# Mutating a nanobody against a Streptomyces DUF4352 domain-containing protein

Target sequence, which may be a single domain of the protein: MSVTVVSAKYVTPAEVGTTNKPQGQYVELTLTMKDTGKSPARVMTYGNLKWEDSSTAAQDVTTLEGVGTGASLDTEYKPGQSVTGKLVLDVARKGGVLSYTYTEDPDAEAVFKVKLPSA

Starting nanobody, numbered sequentially along the chain: DVQLVESGGGLVQAGGSLRLSCAASGFTFSDYTMYWGRQAPGKGREWVSGISGDELIDAYASSVKGRFTISRDNAKNTLYLQMNNLKPEDTALYYCVKGLPGVLIVNPDLDEFEYWGQGTQVTVSS

A model of the two together, with the target as the first chain:
Amino acid sequence: MSVTVVSAKYVTPAEVGTTNKPQGQYVELTLTMKDTGKSPARVMTYGNLKWEDSSTAAQDVTTLEGVGTGASLDTEYKPGQSVTGKLVLDVARKGGVLSYTYTEDPDAEAVFKVKLPSA
Amino acid sequence: DVQLVESGGGLVQAGGSLRLSCAASGFTFSDYTMYWGRQAPGKGREWVSGISGDELIDAYASSVKGRFTISRDNAKNTLYLQMNNLKPEDTALYYCVKGLPGVLIVNPDLDEFEYWGQGTQVTVSS
């Protein structure tokens, strides 16, 4: 599985078309994910993301459902298939690191981490 | 010419730490994803970690998760691997690999990449 960070930016509720207020800070993350392996791979970011920084141990991250447009990253990828999709996340503060573990891919035993823009 | 030169290997006791460096030259370092790989005696090559050129994304094999940290200094054209809580099974020749621009492959086949360092030996005693 390959990963490209297309963009990461802090956004307001209005910018992403919601009236919901964040508990911390909304970040919009745009990724391109591709199955570069020989077997199908499943991505499920919903419920499988953690956020941490130097002062806060890794915590589960809330993904905003029904916010934004475009393709969902959360699907099964056949070899060679790719998706570019957006996530809007409620993180405690600007900065820190977002982590994802490939728990649904039988061929991958890895974790990737995304450094979020500093405050 | 592309050159990759590893350093920082050595003999260390189990539970110890080492920091590896890879000095890069001959290309625009900040444009390229970089990887660490390793090869234990009598074993195939194993991917350890990777980091994108812009430093926004890094990834780790499960065998080193939580113990190893990849980093880079694009101003010094240097790749790093901080290795903590070392185990005898981490004993291997460690080498850096020049990846592709703009993309990080998780668990890549490192044999497919053209440019490799000669490696630095890490030996972890029990």
């Amino acid at each position: 599985m390959s990963v490209t960070v297309v963009s990461a930016k802090y956004v307001t509720p209005a910018e992403v078309g919601t009236t919901n207020k964040p508990q911390g800070q909304y970040v919009e993350l745009t990724l391109t994910m591709k199955d570069t392996g020989k077997s199908p791979a499943r991505v499920m970011t919903y419920g499988n993301l953690k956020w941490e920084d130097s002062s806060t141990a890794a915590q589960d991250v809330t993904t905003l459902e029904g916010v934004g447009t475009g393709a969902s990253l959360d699907t099964e990828y056949k070899p060679g298939q790719s998706v570019t999709g957006k996530l809007v996340l409620d993180v405690a503060r600007k900065g820190g690191v977002l982590s994802y573990t490939y728990t649904e891919d039988p061929d991958a035993e890895a974790v990737f981490k995304v450094k979020l823009p500093s405050a | 010419d592309v050159q990759l030169v590893e350093s920082g290997g050595g003999l260390v006791q189990a539970g110890g730490s080492l920091r590896l460096s890879c000095a890069a030259s001959g290309f625009t370092f900040s444009d390229y994803t970089m990887y660490w790989g390793r090869q234990a005696p009598g074993k195939g090559r194993e991917w350890v970690s990777g980091i994108s050129g812009d430093e926004l994304i890094d990834a780790y094999a499960s065998s080193v998760k939580g113990r190893f940290t990849i980093s880079r200094d694009n101003a010094k054209n240097t790749l790093y691997l901080q290795m903590n809580n070392l185990k005898p099974e981490d004993t291997a020749l460690y080498y850096c690999v020049k990846g592709l621009p703009g993309v990080l492959i998780v668990n890549p086949d490192l044999d497919e990449f053209e440019y490799w360092g000669q490696g630095t030996q890490v030996t972890v005693s029990s």

All structures and binding outcomes here are computed, and none has been checked by experiment.

## CDR2 and CDR3 along the target's strands

Candidate 1 mutates binder Ala59 to Thr and Val103 to Tyr. Ala59, in CDR2, rests on target Phe112, while Val103, in CDR3, grazes target Ser2, Val3 and Thr4. For this variant, predicted affinity declines sharply. No reliable bound structure emerges, perhaps because one or both larger side chains lack room. The starting sequence remains the working design.

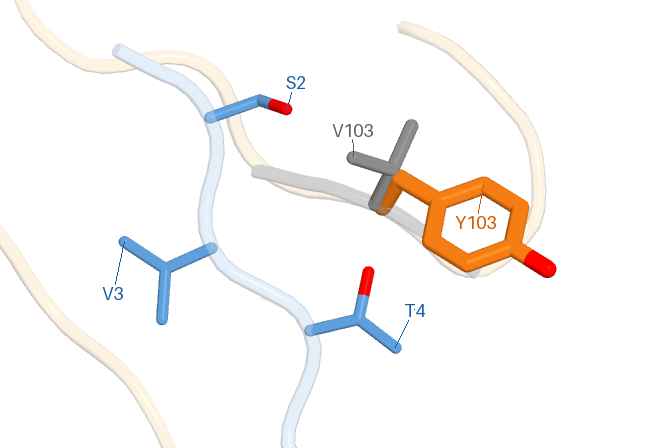
Val103 to Tyr is overlaid on the earlier design's pose, with the old side chain gray, the new one orange and target Ser2, Val3 and Thr4 blue. The close-ups each come from a single predicted structure, whose polar contacts are dashed; only those that persist from model to model count as bonds in the text.

Candidate 2 mutates binder Leu56 and Leu104 to Phe. Leu56 touches target Val5 and shares a backbone hydrogen bond with target Lys115; Leu104 bonds likewise with target Val3. Predicted affinity for the target: much worse. The binder cannot be placed with confidence, and aromatic bulk may be disturbing the backbone pairing.

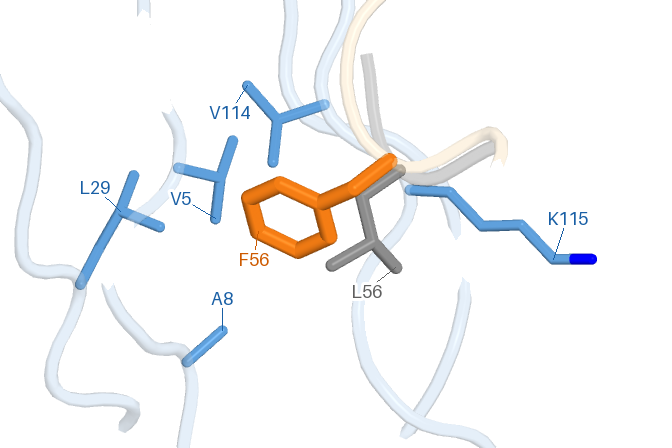
Leu56 to Phe is overlaid on the earlier pose near target Val5, Val114 and Lys115.

Candidate 3 mutates binder Ile57 to Leu, on the hydrophobic patch of target Val3, Val5, Phe112 and Val114. The variant looks like neither a better nor a worse binder in prediction and is not kept. Leu57 trades target Phe112 for Thr4, while binder Val106 moves from target Tyr102 to Phe112, which may compensate.

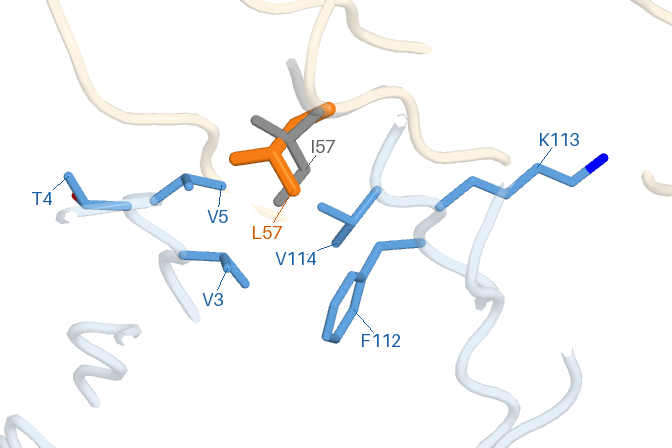
Ile57 to Leu is shown with target Val3, Thr4, Val5, Phe112 and Val114.

Candidate 4 mutates binder Ser52, a CDR2 residue with no lasting target contact, to Thr. The modelled hold on the target is essentially unchanged, and the working design stays. Thr52 also makes no stable contact, which likely explains the indifference.

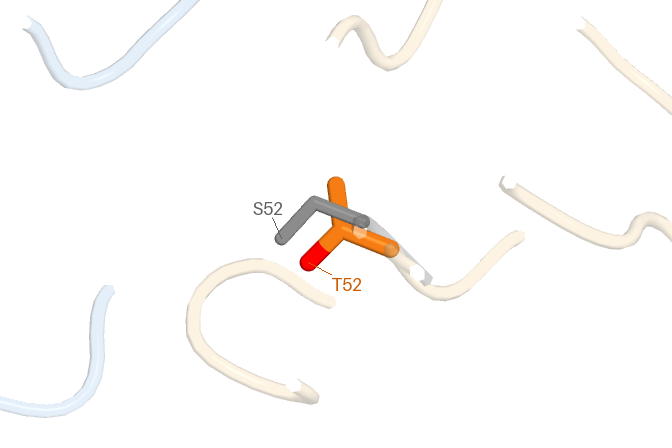
Ser52 to Thr is shown with no target residue near enough to draw.

Candidate 5 combines binder Ile57 to Leu with Asp58 to Glu. Ile57 covers the hydrophobic patch, and Asp58 pairs its backbone with target Lys113. Predicted affinity improves, making this the working design. Glu58 keeps the backbone bond, Leu57 sits as in candidate 3, binder Ile105 gains contact with target Ser2, and binder Val106 leaves target Tyr102. Since Leu57 alone is neutral, Glu58 or the pairing seems responsible, possibly because glutamate suits an extended strand better than aspartate does.

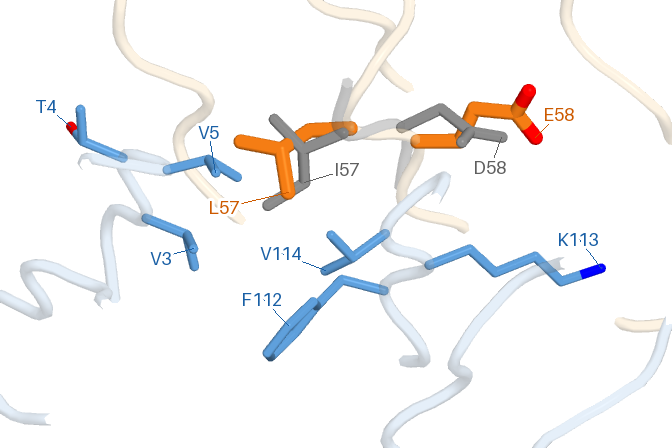
Ile57 to Leu and Asp58 to Glu are shown with target Val3 to Val5 and Phe112 to Val114.

Candidate 6 mutates binder Glu58, backbone-bonded to target Lys113, to Gly, and Ile105, which lies against target Ser2, to Pro. Expected affinity: greatly worsened. No dependable complex is found. Glycine is flexible and proline lacks an amide hydrogen, so either could unsettle a paired strand.

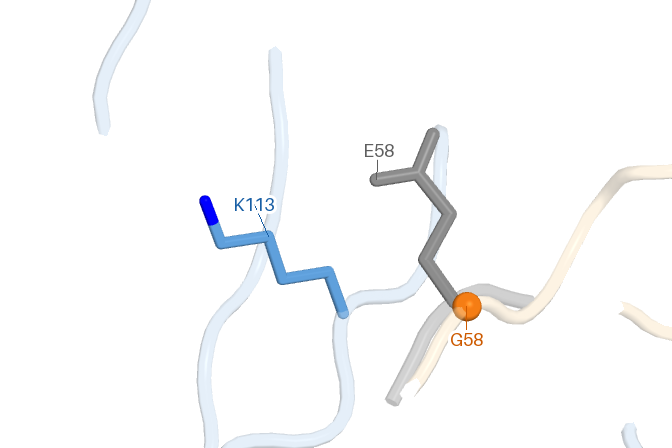
Glu58 to Gly is shown with target Lys113.

Candidate 7 mutates binder Leu57 to Thr and Gly102 to Leu. Leu57 contacts target Val3, Thr4, Val5 and Val114, and Gly102 skims that same Thr4. The variant is predicted to bind worse than the working design. Thr57 retains only target Val5 and Val114, while Leu102 stays marginal. A smaller, polar residue probably covers the patch poorly, though the two mutations are not separated.

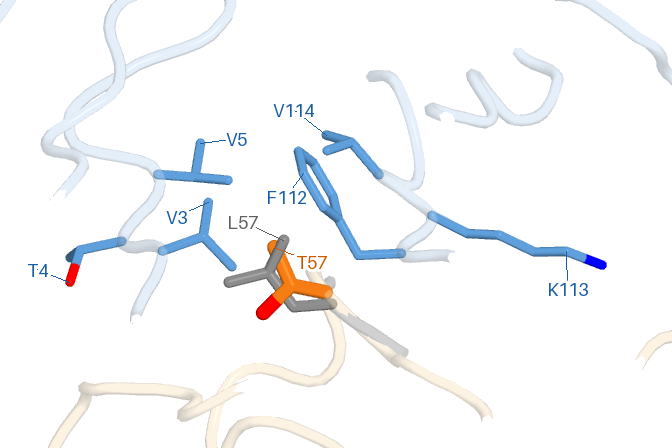
Leu57 to Thr is shown with target Val3, Thr4, Val5 and Val114.

Candidate 8 mutates binder Val103, in light contact with target Ser2, Val3 and Thr4, to Leu. The computed hold loosens greatly. Leu103 brushes only target Ser2 and Thr4, binder Leu57 loses target Thr4, and binder Tyr60 loses target Val111. These wider losses suggest that leucine's shape shifts how the binder sits.

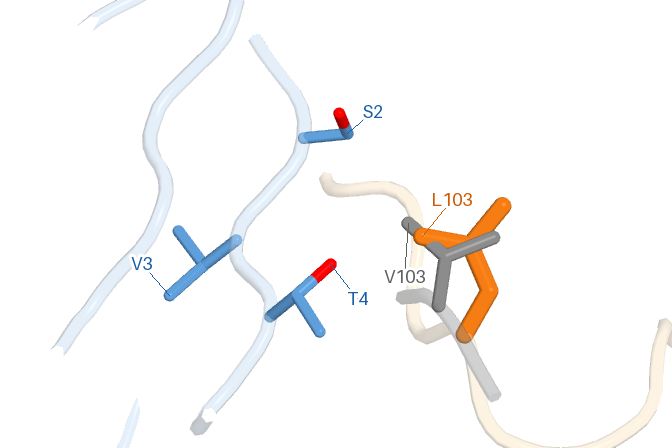
Val103 to Leu is shown with target Ser2, Val3 and Thr4.

## Backbone pairing with target Lys115 and Val3

Candidate 9 mutates binder Leu56, whose main chain bonds with target Lys115, to Pro. Predicted affinity declines steeply. The binder finds no convincing position, plausibly because proline's ring restricts the backbone and removes its hydrogen bond donor.

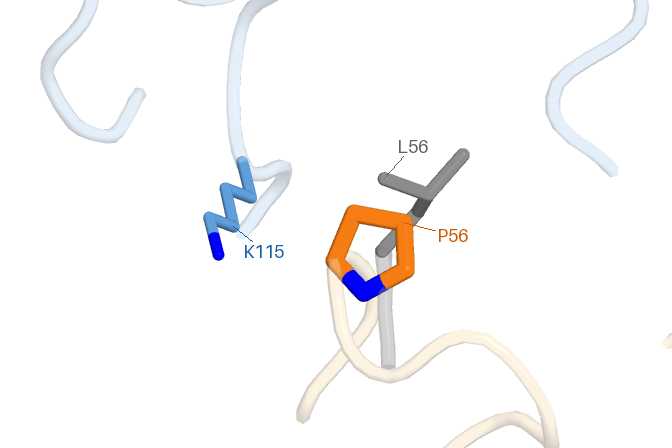
Leu56 to Pro is overlaid on the earlier pose beside target Lys115.

Candidate 10 mutates binder Leu57, on the hydrophobic patch, to Phe, and Leu104, paired with target Val3, to Ile. Modelled affinity: far worse. No trustworthy arrangement results. The ring may crowd the patch, or isoleucine's branch near the backbone may fit badly.

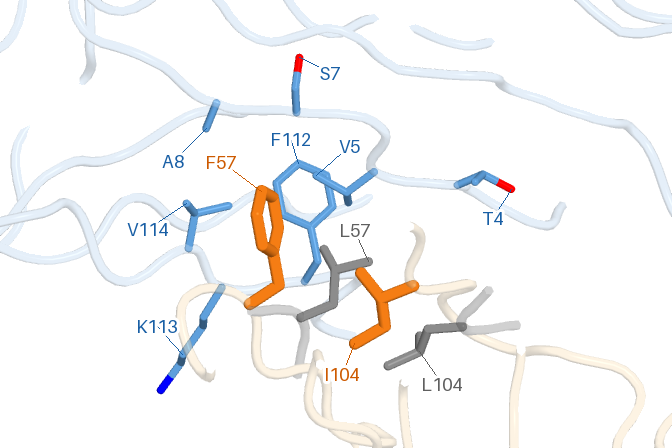
Leu57 to Phe and Leu104 to Ile are shown with target Thr4, Val5, Phe112 and Val114.

Candidate 11 mutates binder Leu104 to Asp and Ile105 to Tyr, where the old residues meet target Val3 and Ser2, respectively. In prediction it looks like a much worse binder than the working design. Its placement is uncertain; aspartate's charge and low strand preference, or tyrosine's size, could be the cause.

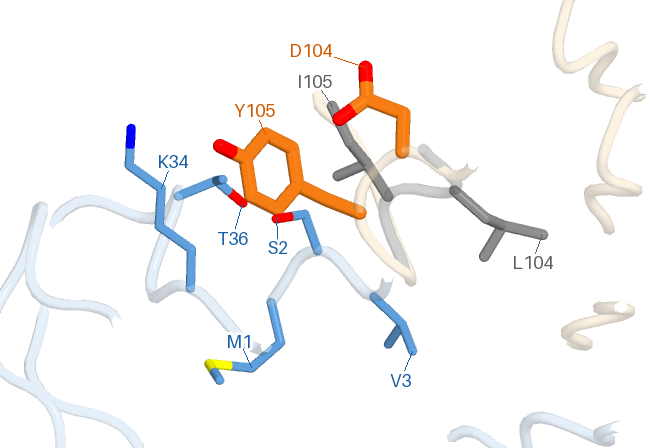
Leu104 to Asp and Ile105 to Tyr are overlaid on the earlier pose near target Met1, Ser2, Val3, Lys34 and Thr36.

Candidate 12 mutates binder Leu56 to Ile. In the working design, Leu56 engages the target through its backbone bond to Lys115. The predicted hold tightens, and Ile56 is carried forward. It keeps that bond and settles against target Val5, although binder Leu57 loses target Thr4. A beta-branched hydrophobic residue likely supports the strand while reaching the valine.

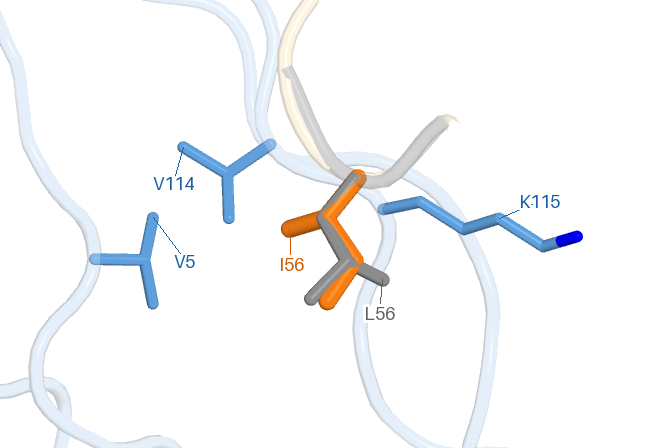
Leu56 to Ile is shown with target Val5, Val114 and Lys115.

## The hydrophobic patch and its margins

Candidate 13 mutates binder Glu55 to Gly and Val103 to Lys. Glu55 just reaches target Lys115, and Val103 skims target Ser2, Val3 and Thr4. Computed affinity declines. Gly55 has no lasting contact, while Lys103 keeps valine's light ones. Losing a weak attraction to the target's lysine is one possible reason.

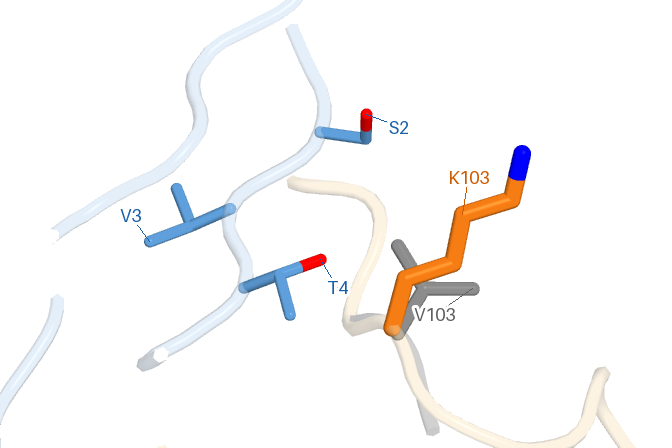
Val103 to Lys is shown with target Ser2, Val3 and Thr4.

Candidate 14 mutates binder Leu57 to Phe and Ile105 to Glu. Leu57 lies on target Val3, Val5 and Val114, and Ile105 now only brushes target Met1, Ser2 and Thr36. Predicted affinity: much worse. Phe57 exchanges target Val3 for Phe112, Glu105 leans on target Ser2, and binder Ser62 loses a hydrogen bond to the backbone of target Glu109. Both Phe57 candidates fare badly, suggesting an oversized ring, but neither tests it alone.

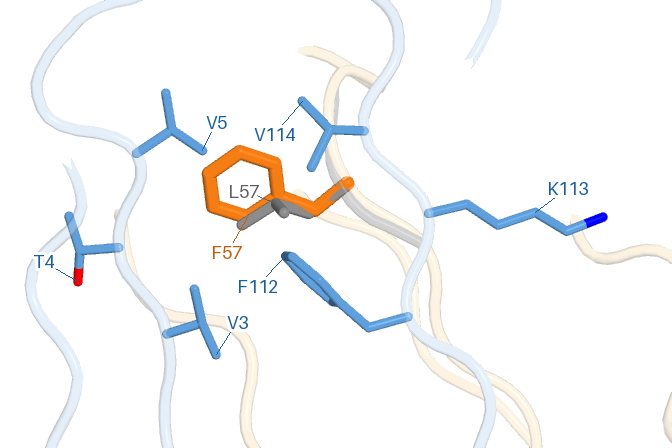
Leu57 to Phe is shown with target Val3, Val5, Phe112 and Val114.

Candidate 15 mutates binder Val103, lightly touching target Ser2 to Thr4, to Lys, and Asn107, which has no stable contact, to His. It is predicted to bind about as well as the working design and is not adopted. Lys103 keeps the light contacts, His107 grazes target Asp107 and Glu109, and binder Ser62 loses the same bond as in candidate 14. Lysine thus seems tolerable, which points to Gly55 in candidate 13, unless His107 is compensating here.

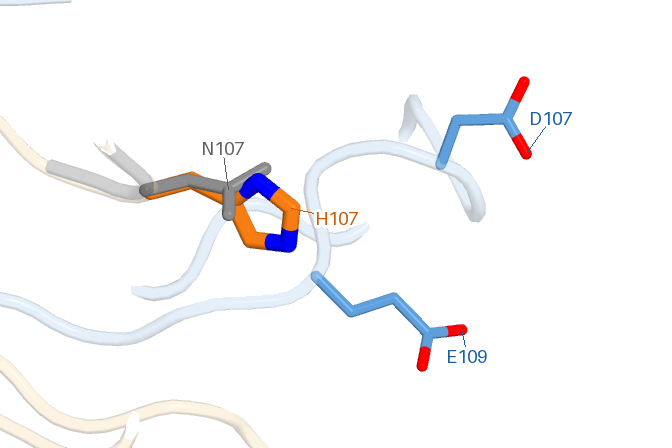
Binder Asn107 to His is shown with target Asp107 and Glu109.

Candidate 16 mutates binder Glu58 to Trp and Val106 to Ile. Their backbones pair with target Lys113 and Met1, respectively, and Val106 also touches target Phe112. The modelled hold tightens, and both mutations join the working design. Trp58 keeps its bond and spreads over target Val97, Lys113, Val114 and Lys115, while Ile106 keeps valine's contacts. Binder Leu57 gains target Phe112 and the binder's Gly102 backbone bonds to target Thr4, though binder Tyr60 leaves target Lys113. The indole plausibly helps by covering valines and the nonpolar stems of lysines, but its share cannot be separated from that of Ile106.

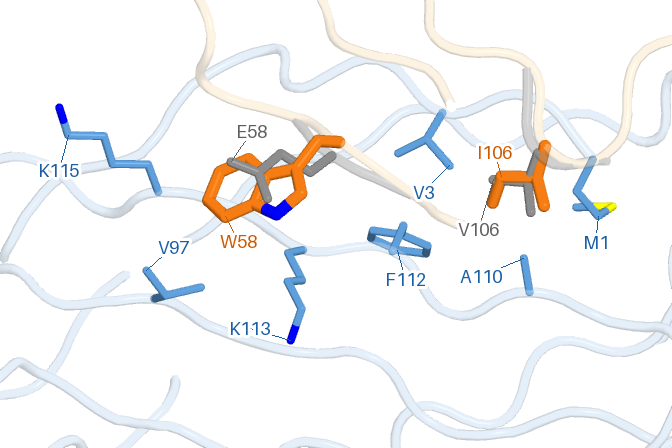
Glu58 to Trp and Val106 to Ile are shown with target Met1, Val97, Phe112, Lys113 and Lys115.

Candidate 17 mutates binder Glu55, at the fringe of target Lys115, to Arg, and Trp58, spanning target Val97 and Lys113 to Lys115, to Leu. Expected affinity declines sharply. Arg55 stays marginal, Leu58 keeps the backbone bond and both lysines but loses the valines, and binder Leu57 loses target Phe112. Reduced coverage, repulsion between arginine and lysine, or both may be responsible.

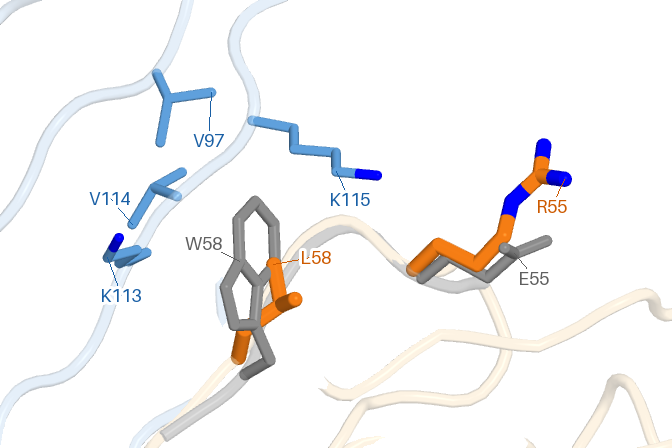
Trp58 to Leu and Glu55 to Arg are shown with target Val97, Lys113, Val114 and Lys115.

Candidate 18 mutates binder Leu104, the backbone partner of target Val3, to Tyr. Predicted affinity: far worse. That pairing survives and binder Ile106 gains contact with target Val3, but binder Gly102 loses its bond to target Thr4. These small changes do not readily explain so large a drop.

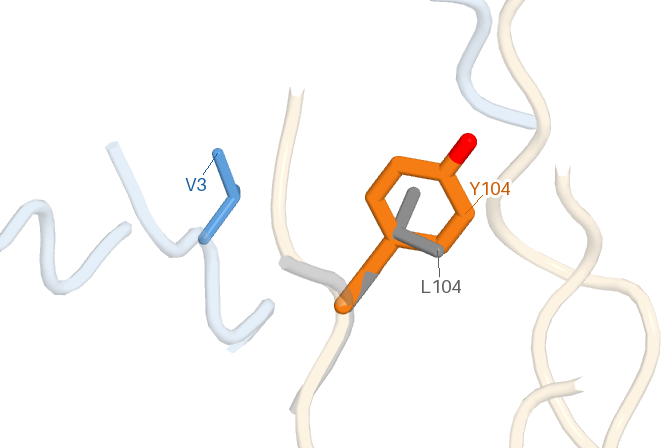
Leu104 to Tyr is shown with target Val3.

## The whole interface

The best design is candidate 16, which carries Leu56 to Ile, Ile57 to Leu, Asp58 to Trp and Val106 to Ile. Its interface is modelled with confidence, and it is predicted to bind far better than the starting nanobody.

Final sequence: DVQLVESGGGLVQAGGSLRLSCAASGFTFSDYTMYWGRQAPGKGREWVSGISGDEILWAYASSVKGRFTISRDNAKNTLYLQMNNLKPEDTALYYCVKGLPGVLIINPDLDEFEYWGQGTQVTVSS

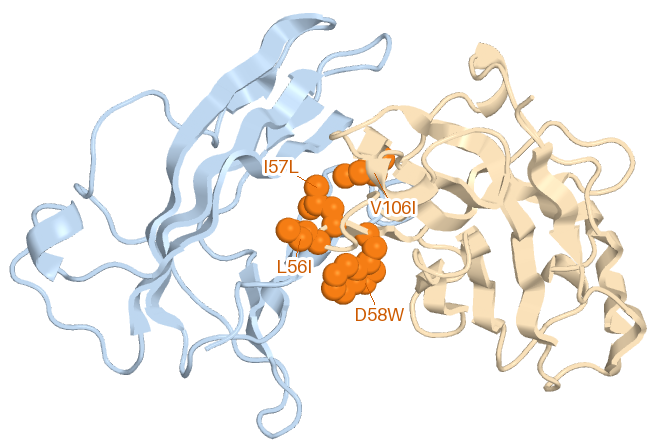
The final complex is shown with the target pale blue, the binder pale orange and the side chains that differ from the start as orange spheres.

The predictions favor a binder that pairs its backbone with the strands at both ends of the target's sequence: binder positions 56 and 58 with target Lys115 and Lys113, and positions 104 and 106 with target Val3 and Met1. Around these, binder Ala59 meets target Phe112, binder Gly102 bonds to target Thr4, and framework Trp47 and Lys65 rest on target Ala110 and Val111.

The favored side chains are hydrophobic and closely sized: Ile at 56, Leu or Ile at 57, Val at 103, Leu at 104, and a broad Trp at 58 together with Ile at 106. The predictions disfavor Pro at 56, Leu at 103 and Tyr at 104, each tested alone. Paired mutations argue more tentatively against Phe at 56, Phe or Thr at 57, glycine or proline in the paired segments, and replacing Glu55, Leu104 or Ile105.